# Antibody Fv edits against a Planctomycetota response regulatory domain-containing protein

Target, a response regulatory domain-containing protein from Planctomycetota (possibly a single domain of it): MSMKIMIVDPDWYFLSQARGILEDCGHQVAQQSDPAEAMERAAQWRPDVILANVELPEVSDGELLGQFAAIRPRPAILLVSALDRFDKAWHAWQRGGDEVLFKPILHPSELHVAIRVARENALCPEKRPAADRFPLAISA

Starting Fv, numbered sequentially along each chain: VH: EVQLLESGGGLVQPGGSLRLSCAASGFTFSKHIMTWVRQAPGKGLEWVSSIQPGSSKTYYADSVKGRFTISRDNSKNTLYLQMNSLRAEDTAVYYCAKEPGIIGGTYTDGLWGRGTLVTVSS VL: DIQMTQSPSSLSASVGDRVTITCRASQSISLQLNWYQQKPGKAPKLLIYAASNLQSGVPSRFSGSGSGTDFTLTISSLQPEDFATYYCQQYFEIPLTFGQGTKLEIK

The predicted pose of the binder on its target:
């Protein structure tokens, strides 16, 4: 099933890799490196899924996540984080998002599974995982 | 077998132009990030330009912006670098590179071509 | 821009030695670091992708480790064919940048 997927991440390599994986399955991909324009574009294009980089201040403080969640129909929100940024991923997770994907992607199934889980969680928000998803960030 | 073969290098005067080509085979060219890297004689490696798969989004080093244009023809499996307003400091071996990547559930290794020499001299 | 600093700039070693080359980034690049080997007159060859993942056909004596800013390439038992120049390269952000190289010579 073809989906519209918007990626809000300035990471040139992740954008290139994710686009290749998703377009290979027939999905439509829009890249938006600038979070200042991301909400307007999302409201117009109405993606099924939004990937949002947690290192962006607008994502980590939850402002943009709240705006995305207000779009109708509601997109699934997949948080994207570098592996050594557990603190920023945890901070953003406390403020929203439907699933977390950690970079780098070493197998395409990681991205496809994360999107599927994010879509399921967006339908059932009471299932959001607790702090045990981020044990290293909490115990540090 | 995955192969990259650069061509189009040569001797050119300052201010001149050259177009480099990189013929690709053995992988799904349109799905991969392609990159140009150069190496001046006796010097290290310098990134020049990259192009995304399937989108024509391009990236340039500041030293070449406005003078060089990366492009690809996915129907011919060929990467290009148009170099205009050439300067002596552009003298280098130019390498075509396929970035490592994941296509259709399969990871493929990165690979570099053998390079083509560009000499900019009066 | 992210500067990549390799250490040492050159190294002399004997066949059979354990060799360690380090690469330091001026800011965190997570795991987005490649290692290359270049022999004289030849193109660079990618050895390691994403800090620690060996490319196909690369001997298991090569290994990579590290994350964030500090990365290490290790050759556990040096072979004659390993004498070359080694480069690290970050691909976290544009412009992509390489270390200045480490020349590994026979003692």
């Amino acid at each position: 099933m073809s989906m519209k997927i918007m990626i809000v991440d300035p990471d040139w390599y992740f954008l290139s890799q994710a686009r290749g994986i998703l377009e290979d399955c027939g999905h439509q991909v829009a890249q938006q490196s600038d979070p200042a324009e991301a909400m307007e574009r999302a409201a117009q294009w109405r993606p099924d899924v939004i990937l949002a980089n947690v290192e962006l201040p607008e994502v980590s403080d939850g402002e943009l996540l709240g705006q995305f969640a207000a779009i109708r129909p509601r997109p699934a929100i997949l948080l994207v984080s570098a592996l050594d940024r557990f603190d920023k991923a945890w901070h953003a997770w406390q403020r929203g998002g439907d699933e977390v994907l950690f970079k780098p992607i070493l197998h395409p199934s990681e991205l496809h599974v994360a999107i599927r889980v994010a879509r399921e969680n967006a339908l059932c928000p009471e299932k959001r995982p607790a702090a045990d998803r981020f044990p290293l960030a909490i115990s540090a | 077998e995955v192969q990259l073969l650069e061509s189009g290098g040569g001797l050119v005067q300052p201010g001149g132009s050259l177009r480099l080509s990189c013929a690709a085979s053995g992988f799904t060219f349109s799905k991969h990030i392609m990159t140009w890297v150069r190496q001046a004689p006796g010097k290290g490696l310098e990134w020049v330009s990259s192009i995304q798969p399937g989108s024509s989004k391009t990236y340039y080093a500041d030293s070449v912006k406005g003078r060089f244009t990366i492009s690809r023809d996915n129907s011919k499996n060929t990467l290009y670098l148009q170099m205009n307003s050439l300067r002596a400091e552009d003298t280098a071996v130019y390498y075509c590179a396929k970035e490592p990547g994941i296509i259709g559930g399969t990871y493929t290794d990165g690979l570099w071509g053998r390079g083509t020499l560009v000499t900019v001299s009066s | 821009d992210i500067q990549m600093t390799q250490s040492p700039s050159s190294l002399s070693a004997s066949v059979g030695d354990r060799v360690t080359i380090t690469c330091r980034a001026s800011q965190s690049i997570s795991l987005q670091l490649n290692w290359y080997q270049q022999k004289p007159g030849k193109a660079p060859k990618l050895l390691i992708y994403a800090a620690s993942n060996l490319q196909s056909g690369v001997p298991s004596r090569f290994s990579g480790s590290g994350s964030g800013t500090d990365f290490t390439l290790t050759i556990s038992s040096l072979q004659p064919e390993d004498f070359a120049t080694y480069y690290c390269q970050q691909y976290f952000e544009i412009p992509l940048t390489f270390g200045q190289g480490t020349k590994l010579e026979i003692k």

All structures and outcomes here were computed predictions, and none was measured in a laboratory.

## Heavy-chain I33V and light-chain S28A+E93G

The mutant combining I33V with S28A+E93G came out far behind the starting sequence in the prediction. Heavy-chain Ile33 in CDR-H1 had packed against target Trp12, Tyr13 and Ser16. Light-chain Ser28 had hydrogen-bonded to target Asp84, while Glu93 only grazed Trp12. Each edit removed side-chain atoms, plausibly loosening the fit, but the mutant could not be placed reliably on the target.

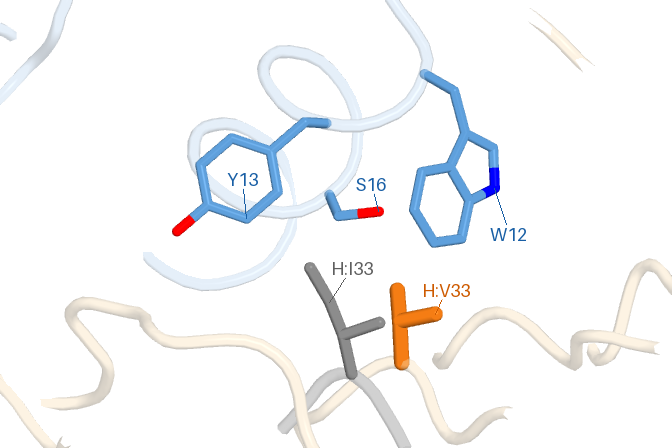
Heavy-chain I33V beside target Trp12, Tyr13 and Ser16, with the old side chain gray, the new one orange and target residues blue. Only one of the repeated predictions is pictured each time, with dashes for its possible hydrogen bonds; the text counts only contacts that most of the models share.

## Heavy-chain I102Y and light-chain L31Y+I94T

With I102Y and L31Y+I94T, the design fell behind the parent sequence. Heavy-chain Ile102 in CDR-H3 had lain against target Ile21 and the Ile105–Pro108 stretch. Light-chain Leu31 had contacted target Leu83 and Pro104, and Ile94 had contacted Trp12. Larger rings and a small polar group may have suited these greasy surfaces less well, although no dependable pose emerged to show it.

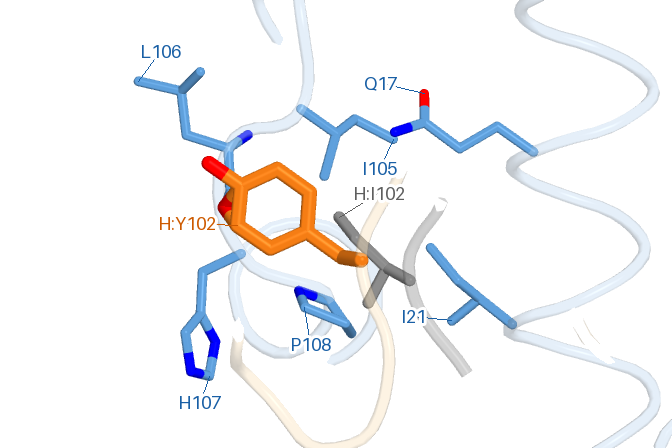
Heavy-chain I102Y with target Gln17, Ile21 and Ile105–Pro108.

## Heavy-chain S55K and light-chain N53R+Y91L

The prediction put S55K with N53R+Y91L far ahead, and this mutant became the parent sequence. In CDR-L3, light-chain Tyr91 had hydrogen-bonded through backbone to target Trp12. Leu91 instead formed a main-chain hydrogen bond with Tyr13, while still packing against it. Light-chain Arg53 rested on target Leu106, which Asn53 had hardly reached.

Light-chain Gln32 gained a hydrogen bond to target Asp11 and packing with Asp11 and Tyr13, while the Ser28–Asp84 bond and Leu31–Leu83 contact disappeared. The smaller leucine may have let the light chain settle closer around Tyr13. Heavy-chain Lys55 brought a like charge near target Arg19, so it was not an obvious contributor, but no edit was tested alone.

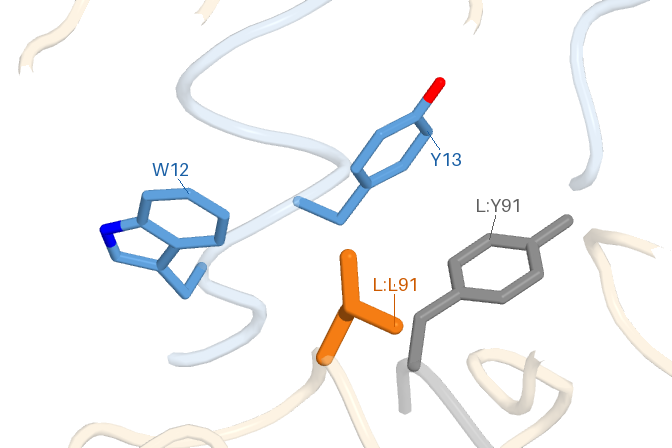
Light-chain Y91L with target Trp12 and Tyr13.

## Light-chain Q32S+L91Y+L96K

Q32S+L91Y+L96K finished far behind the parent sequence, and its placement on the target was uncertain. Serine was probably too short to replace light-chain Gln32 at target Asp11 and Tyr13, and the leucine next to Tyr13 was gone. Lys96 also introduced a charge where light-chain Leu96 had packed against target Trp12.

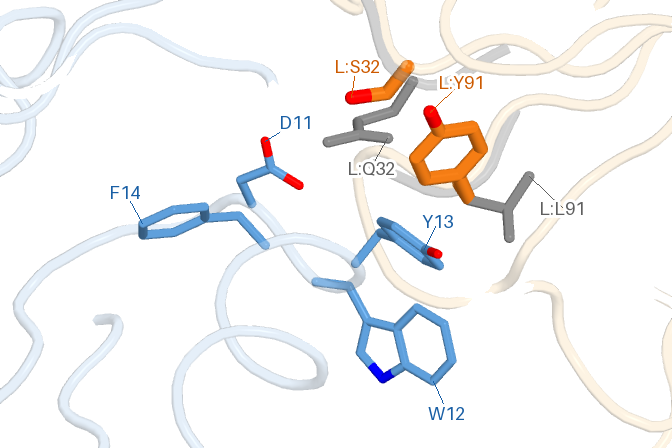
Light-chain L91Y and Q32S, laid onto the earlier design's pose, with target Asp11, Trp12, Tyr13 and Phe14.

## Heavy-chain K55D+I102Y

K55D+I102Y came out behind in the prediction. Heavy-chain Asp55 in CDR-H2 replaced the like-charge pairing at target Arg19 with a salt bridge, but approached the negatively charged Glu23. Heavy-chain Tyr102 hydrogen-bonded to the target Leu106 backbone and kept packing on Leu106–Pro108, yet lost the isoleucine's contacts with Gln17, Ile21 and Ile105. The new polar bonds apparently did not compensate for the lost packing or the new repulsion.

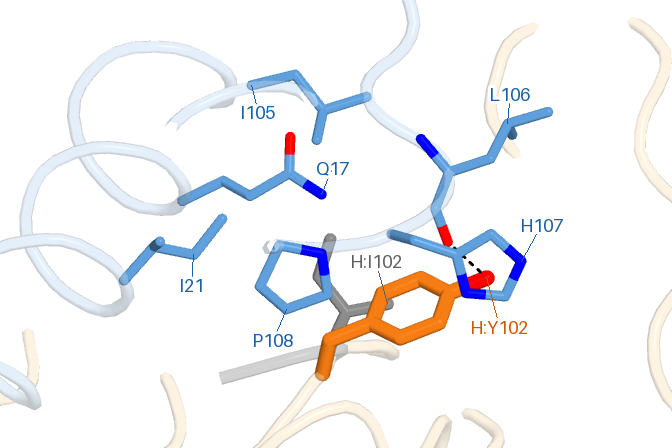
Heavy-chain I102Y alongside target Gln17, Ile21 and Ile105–Pro108.

## Heavy-chain K57R+G105A

The K57R+G105A mutant moved ahead and was carried forward as the parent sequence. Heavy-chain Lys57 in CDR-H2 had made no lasting contact, whereas Arg57 packed against target Arg19. Arginines can stack their flat guanidinium groups despite sharing a charge, which may have helped. Heavy-chain Ala105 lost the glycine's faint contact with target His107 and Pro108, and Ile102 also left Pro108, so the contacts explained the gain only partly.

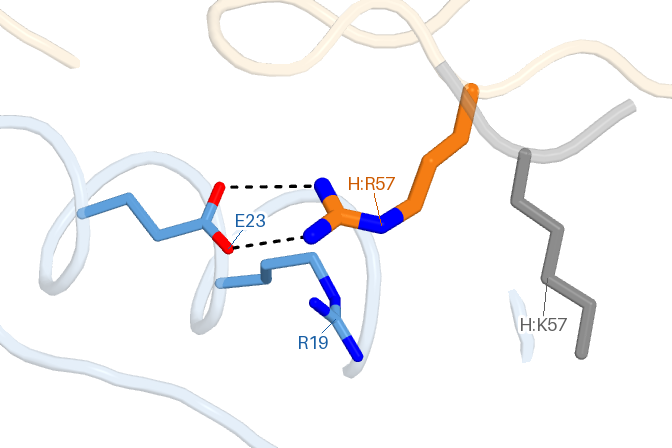
Heavy-chain K57R with target Arg19 and Glu23.

## Heavy-chain R57T and light-chain L91Y

Pairing R57T with L91Y left the design far behind the parent sequence. Threonine was probably too short to reproduce heavy-chain Arg57's packing on target Arg19, and light-chain position 91 again presented a bulky ring beside target Tyr13. Without a trustworthy pose, neither effect could be confirmed.

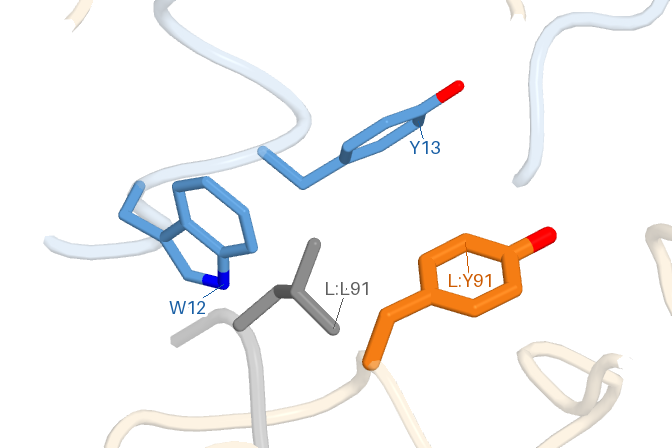
Light-chain L91Y next to target Trp12 and Tyr13.

## Heavy-chain S50D+P100G

In the prediction, S50D+P100G trailed far behind, with no well-defined complex. Heavy-chain Ser50 had packed against target Trp12, where an aspartate might be costly to bury. Heavy-chain Pro100 had made backbone hydrogen bonds to target Tyr13 and Gln17. Glycine could have loosened the CDR-H3 shape that presented them.

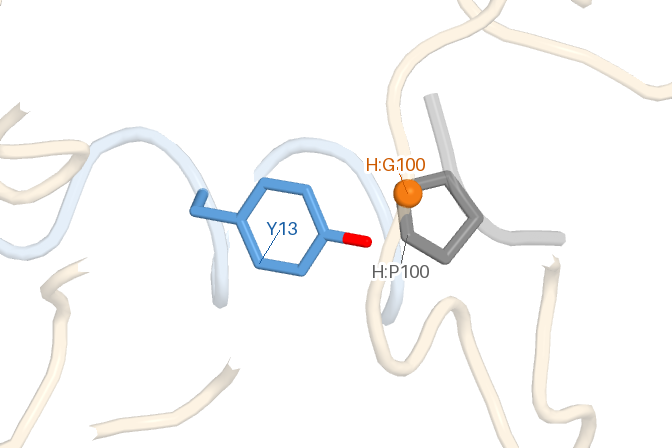
Heavy-chain P100G, laid onto the earlier design's pose, with target Tyr13.

## Heavy-chain G104F and light-chain L31F+L91G

G104F together with L31F+L91G landed far behind the parent sequence and yielded no reliable pose. Heavy-chain Gly104 had only brushed target Asp24 and Pro108, and light-chain Leu31 had packed against target Ala82. Phenylalanine may have crowded either site. Glycine at light-chain position 91 left no side chain to meet target Tyr13.

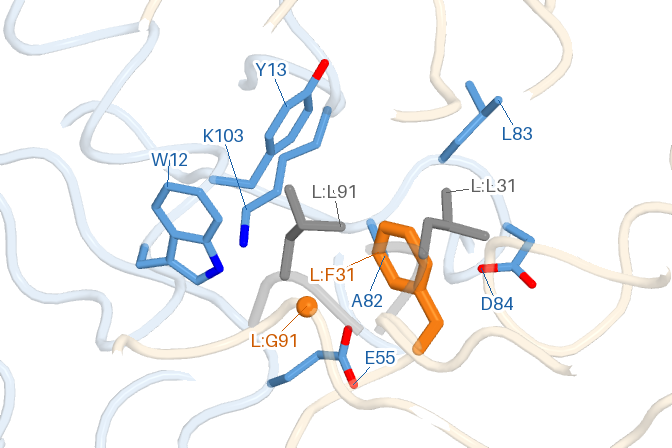
Light-chain L91G and L31F with target Trp12, Tyr13, Glu55, Ala82–Asp84 and Lys103.

## Heavy-chain R57D and light-chain L31Y+L96F

The mutant carrying R57D and L31Y+L96F came out far behind. Heavy-chain Asp57 traded packing on target Arg19 for a salt bridge, while light-chain Tyr31 and Phe96 retained contact with target Ala82 and Trp12, respectively. Elsewhere in the heavy chain, Ile102 regained target Pro108, but Ile33 lost Tyr13 and Ile103 lost Ile21. The larger rings may have disturbed the fit, though the contacts did not readily explain so large a drop.

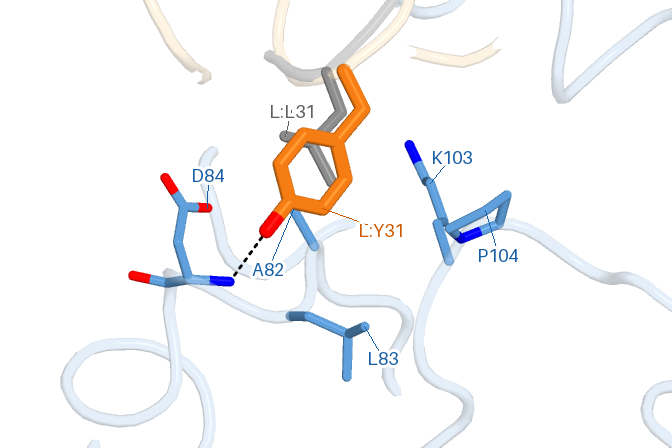
Light-chain L31Y with target Ala82–Asp84, Lys103 and Pro104.

## Heavy-chain R57D and light-chain L91Y

R57D with L91Y also fell far behind the parent sequence. The pose shifted, and heavy-chain Asp57 merely grazed target Gln31 without pairing with Arg19. Light-chain Tyr91 still packed on target Tyr13, but its backbone bond reverted to Trp12. Among heavy-chain contacts, Ser50 lost target Trp12, Gln52 lost its hydrogen bond to Ser16 and Ile103 lost Gly20, although Ile102 reached Pro108. The disturbance thus spread well beyond the edited positions.

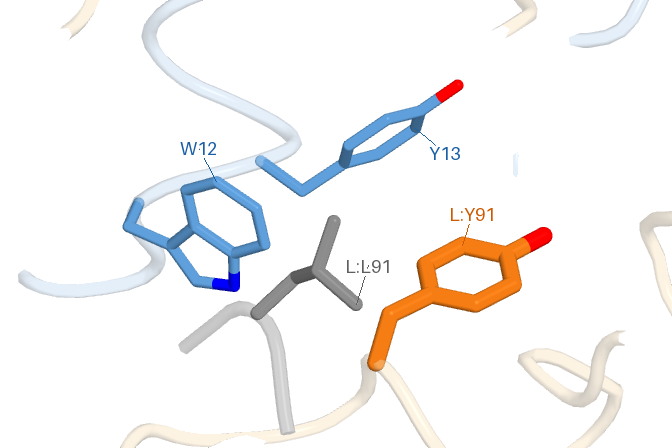
Light-chain L91Y beside target Trp12 and Tyr13.

## Heavy-chain R57K and light-chain L91Y

Restoring two starting residues through R57K and L91Y put the design far behind in the prediction. Heavy-chain Lys57 kept the positive charge but left target Arg19, hardly reaching Gln31. Light-chain Tyr91 packed on target Tyr13 without the main-chain hydrogen bond, and Gln32 lost its own Tyr13 packing. Heavy-chain Ile102 gained target Pro108, but both it and Ile103 left Ile21. Side-chain shape therefore seemed important at one or both edited positions.

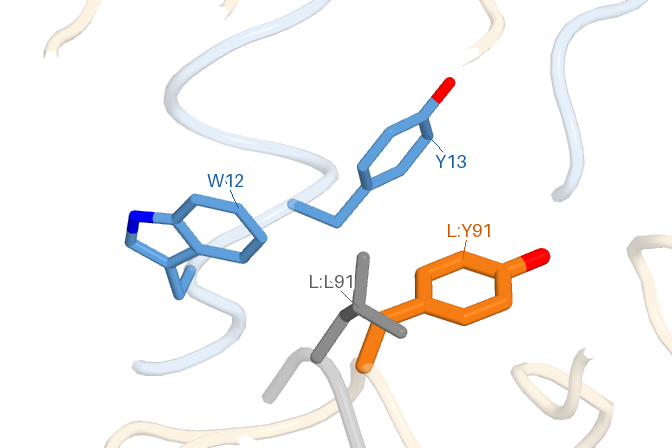
Light-chain L91Y shown with target Trp12 and Tyr13.

## Heavy-chain R57A+I103T and light-chain S30L

R57A+I103T with S30L ended far behind the parent sequence. Neither heavy-chain replacement held a lasting contact, whereas Arg57 had packed on target Arg19 and Ile103 on the helical residues Gln17, Gly20 and Ile21. Light-chain Leu30 touched target Glu55 but could not replace the serine's hydrogen bond. These losses apparently outweighed a new bond from heavy-chain Gln52 to target Gln31 and packing of Ile102 on Pro108.

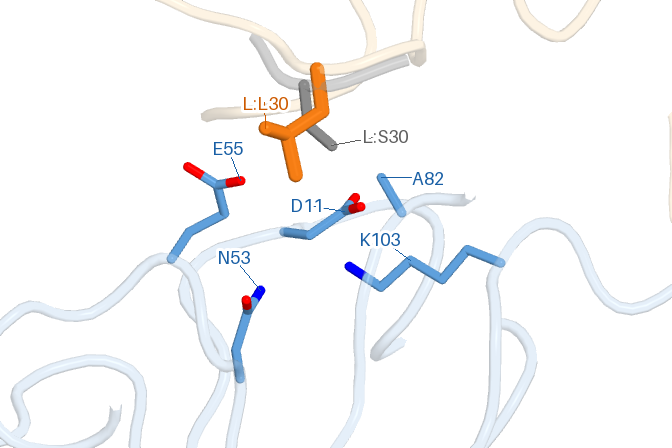
Light-chain S30L with target Asp11, Asn53, Glu55, Ala82 and Lys103.

## Heavy-chain Q52E+G104D

Q52E+G104D came out ahead in the prediction and became the parent sequence. Heavy-chain Glu52 in CDR-H2 kept the glutamine's packing on target Ser16 and exchanged its hydrogen bond there for a salt bridge with Arg19. Heavy-chain Tyr59 also gained a hydrogen bond to Arg19. An acid here may have eased the repulsion between heavy-chain Arg57 and that target arginine.

Heavy-chain Asp104 made no steady contact, but neighboring Ala105 now packed on target His107 and Pro108, so an effect on loop shape was also possible. The gain came despite heavy-chain Ile33 leaving target Tyr13 and light-chain Ser30 losing its bond to Glu55.

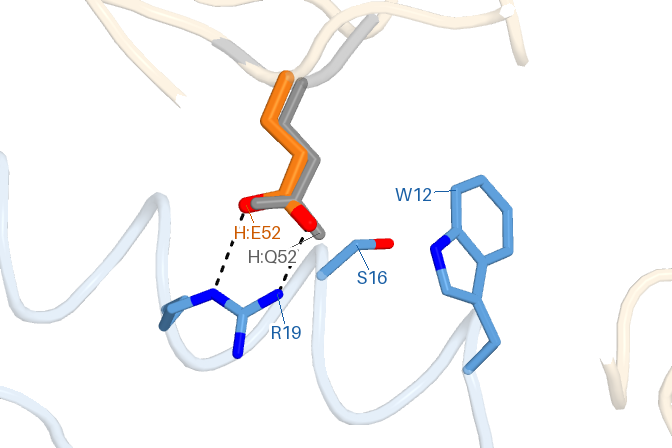
Heavy-chain Q52E with target Trp12, Ser16 and Arg19.

## Heavy-chain R57P+I102E and light-chain F92Y

Adding R57P+I102E and F92Y dropped the design far behind the parent sequence. Heavy-chain Pro57 gave up the arginine's packing on target Arg19 and its salt bridge with Glu23. Heavy-chain Glu102 only skimmed target Pro108, abandoning the isoleucine's hydrophobic patch and backbone bond to Gln17. Other contacts rearranged, including loss of the heavy-chain Tyr59 bond to Arg19. Light-chain Tyr92 preserved the phenylalanine's contacts with target Pro10, Asp11 and Trp12, making the heavy-chain edits the likelier cause.

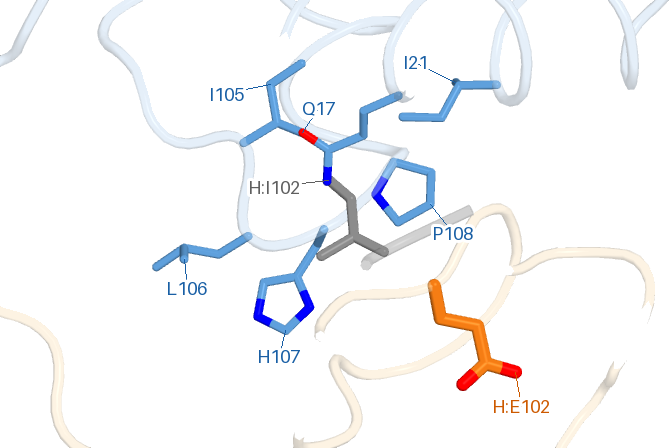
Heavy-chain I102E with target Gln17, Ile21 and Ile105–Pro108.

## Heavy-chain I33M and light-chain L91F+E93S

The prediction placed I33M with L91F+E93S far behind. Heavy-chain Met33 retained target Trp12 but lost Ser16, and light-chain Ser93 remained as peripheral as the glutamate. Light-chain Phe91 packed on target Tyr13 without the main-chain bond, suggesting that ring bulk, rather than tyrosine's hydroxyl, was the difficulty at this position. Heavy-chain Pro100 and Ile102 also lost their backbone bonds to target Tyr13 and Gln17, and Ile102 left Ile21.

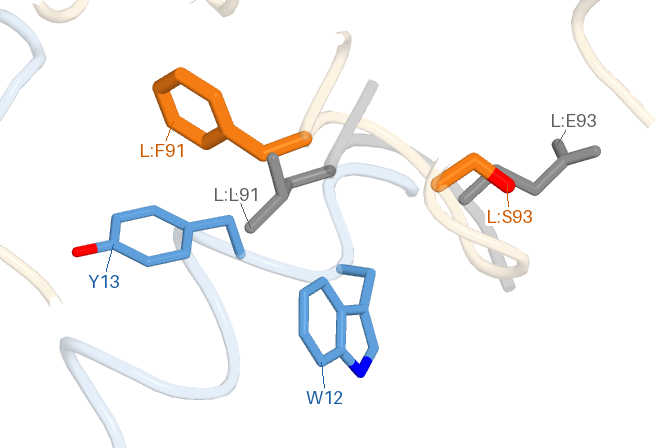
Light-chain L91F and E93S with target Trp12 and Tyr13.

## Light-chain L91Y+I94T

L91Y+I94T came out far behind the parent sequence. Light-chain Tyr91 packed against target Trp12 and Tyr13 but lacked the main-chain bond, while Thr94 lost the isoleucine's hold on Trp12. The pose moved, and new contacts, including a hydrogen bond from heavy-chain Glu52 to Trp12, apparently failed to offset the losses. Heavy-chain Lys31 lost its salt bridge with target Asp24, Pro100 its bond to Tyr13, and Ile102 its packing on Ile21.

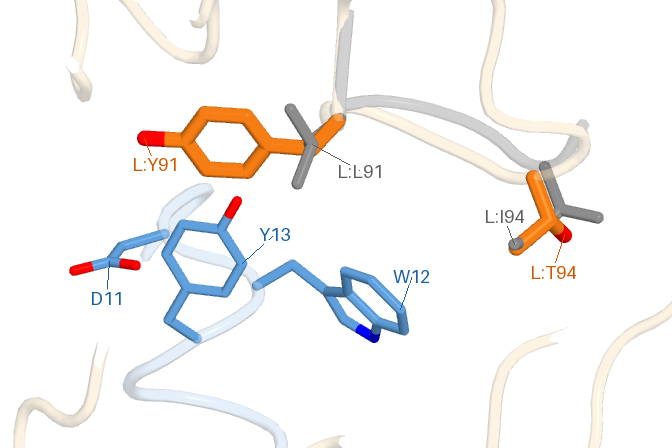
Light-chain L91Y and I94T, with the old binder laid onto the new pose, beside target Asp11, Trp12 and Tyr13.

## The final design and what the target favors

The best design carried heavy-chain Q52E+S55K+K57R+G104D+G105A and light-chain N53R+Y91L. It came out far ahead of the starting sequence, with a confidently predicted interface.

Final sequence: VH: EVQLLESGGGLVQPGGSLRLSCAASGFTFSKHIMTWVRQAPGKGLEWVSSIEPGKSRTYYADSVKGRFTISRDNSKNTLYLQMNSLRAEDTAVYYCAKEPGIIDATYTDGLWGRGTLVTVSS VL: DIQMTQSPSSLSASVGDRVTITCRASQSISLQLNWYQQKPGKAPKLLIYAASRLQSGVPSRFSGSGSGTDFTLTISSLQPEDFATYYCQQLFEIPLTFGQGTKLEIK

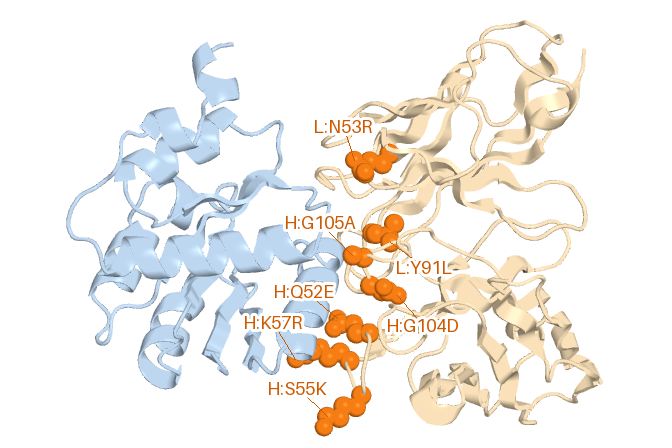
The whole final complex, with the target pale blue, the binder pale orange and side chains that differ from the start as orange spheres.

Because edits always came in groups, preferences at single positions remained inferences. The predictions favored close, largely hydrophobic packing around target Trp12 and Tyr13. Heavy-chain Ile33, Tyr59 and light-chain Ile94 and Leu96 surrounded Trp12, while light-chain Phe92 packed on Pro10 and Asp11. Light-chain Leu91 and heavy-chain Pro100 supplied backbone bonds to Tyr13, and light-chain Gln32 bonded to Asp11. Every mutant that replaced Leu91, whether with an aromatic residue or glycine, fell far behind.

On the patch spanning target Ile21 and Ile105–Pro108, the predictions favored aliphatic side chains: heavy-chain Ile102, Ile103 and Ala105, with light-chain Arg53 also resting on Leu106. Along the helix face bearing Arg19, Glu23 and Asp24, they favored long side chains of mixed charge. Heavy-chain Glu52 paired with Arg19, Arg57 packed on Arg19 and bridged to Glu23, and Lys31 paired with Asp24.

The predictions argued against rings at light-chain position 91, charged or small polar replacements on the hydrophobic patches, and giving up heavy-chain Arg57. A new salt bridge was not enough in mutants that also lost packing.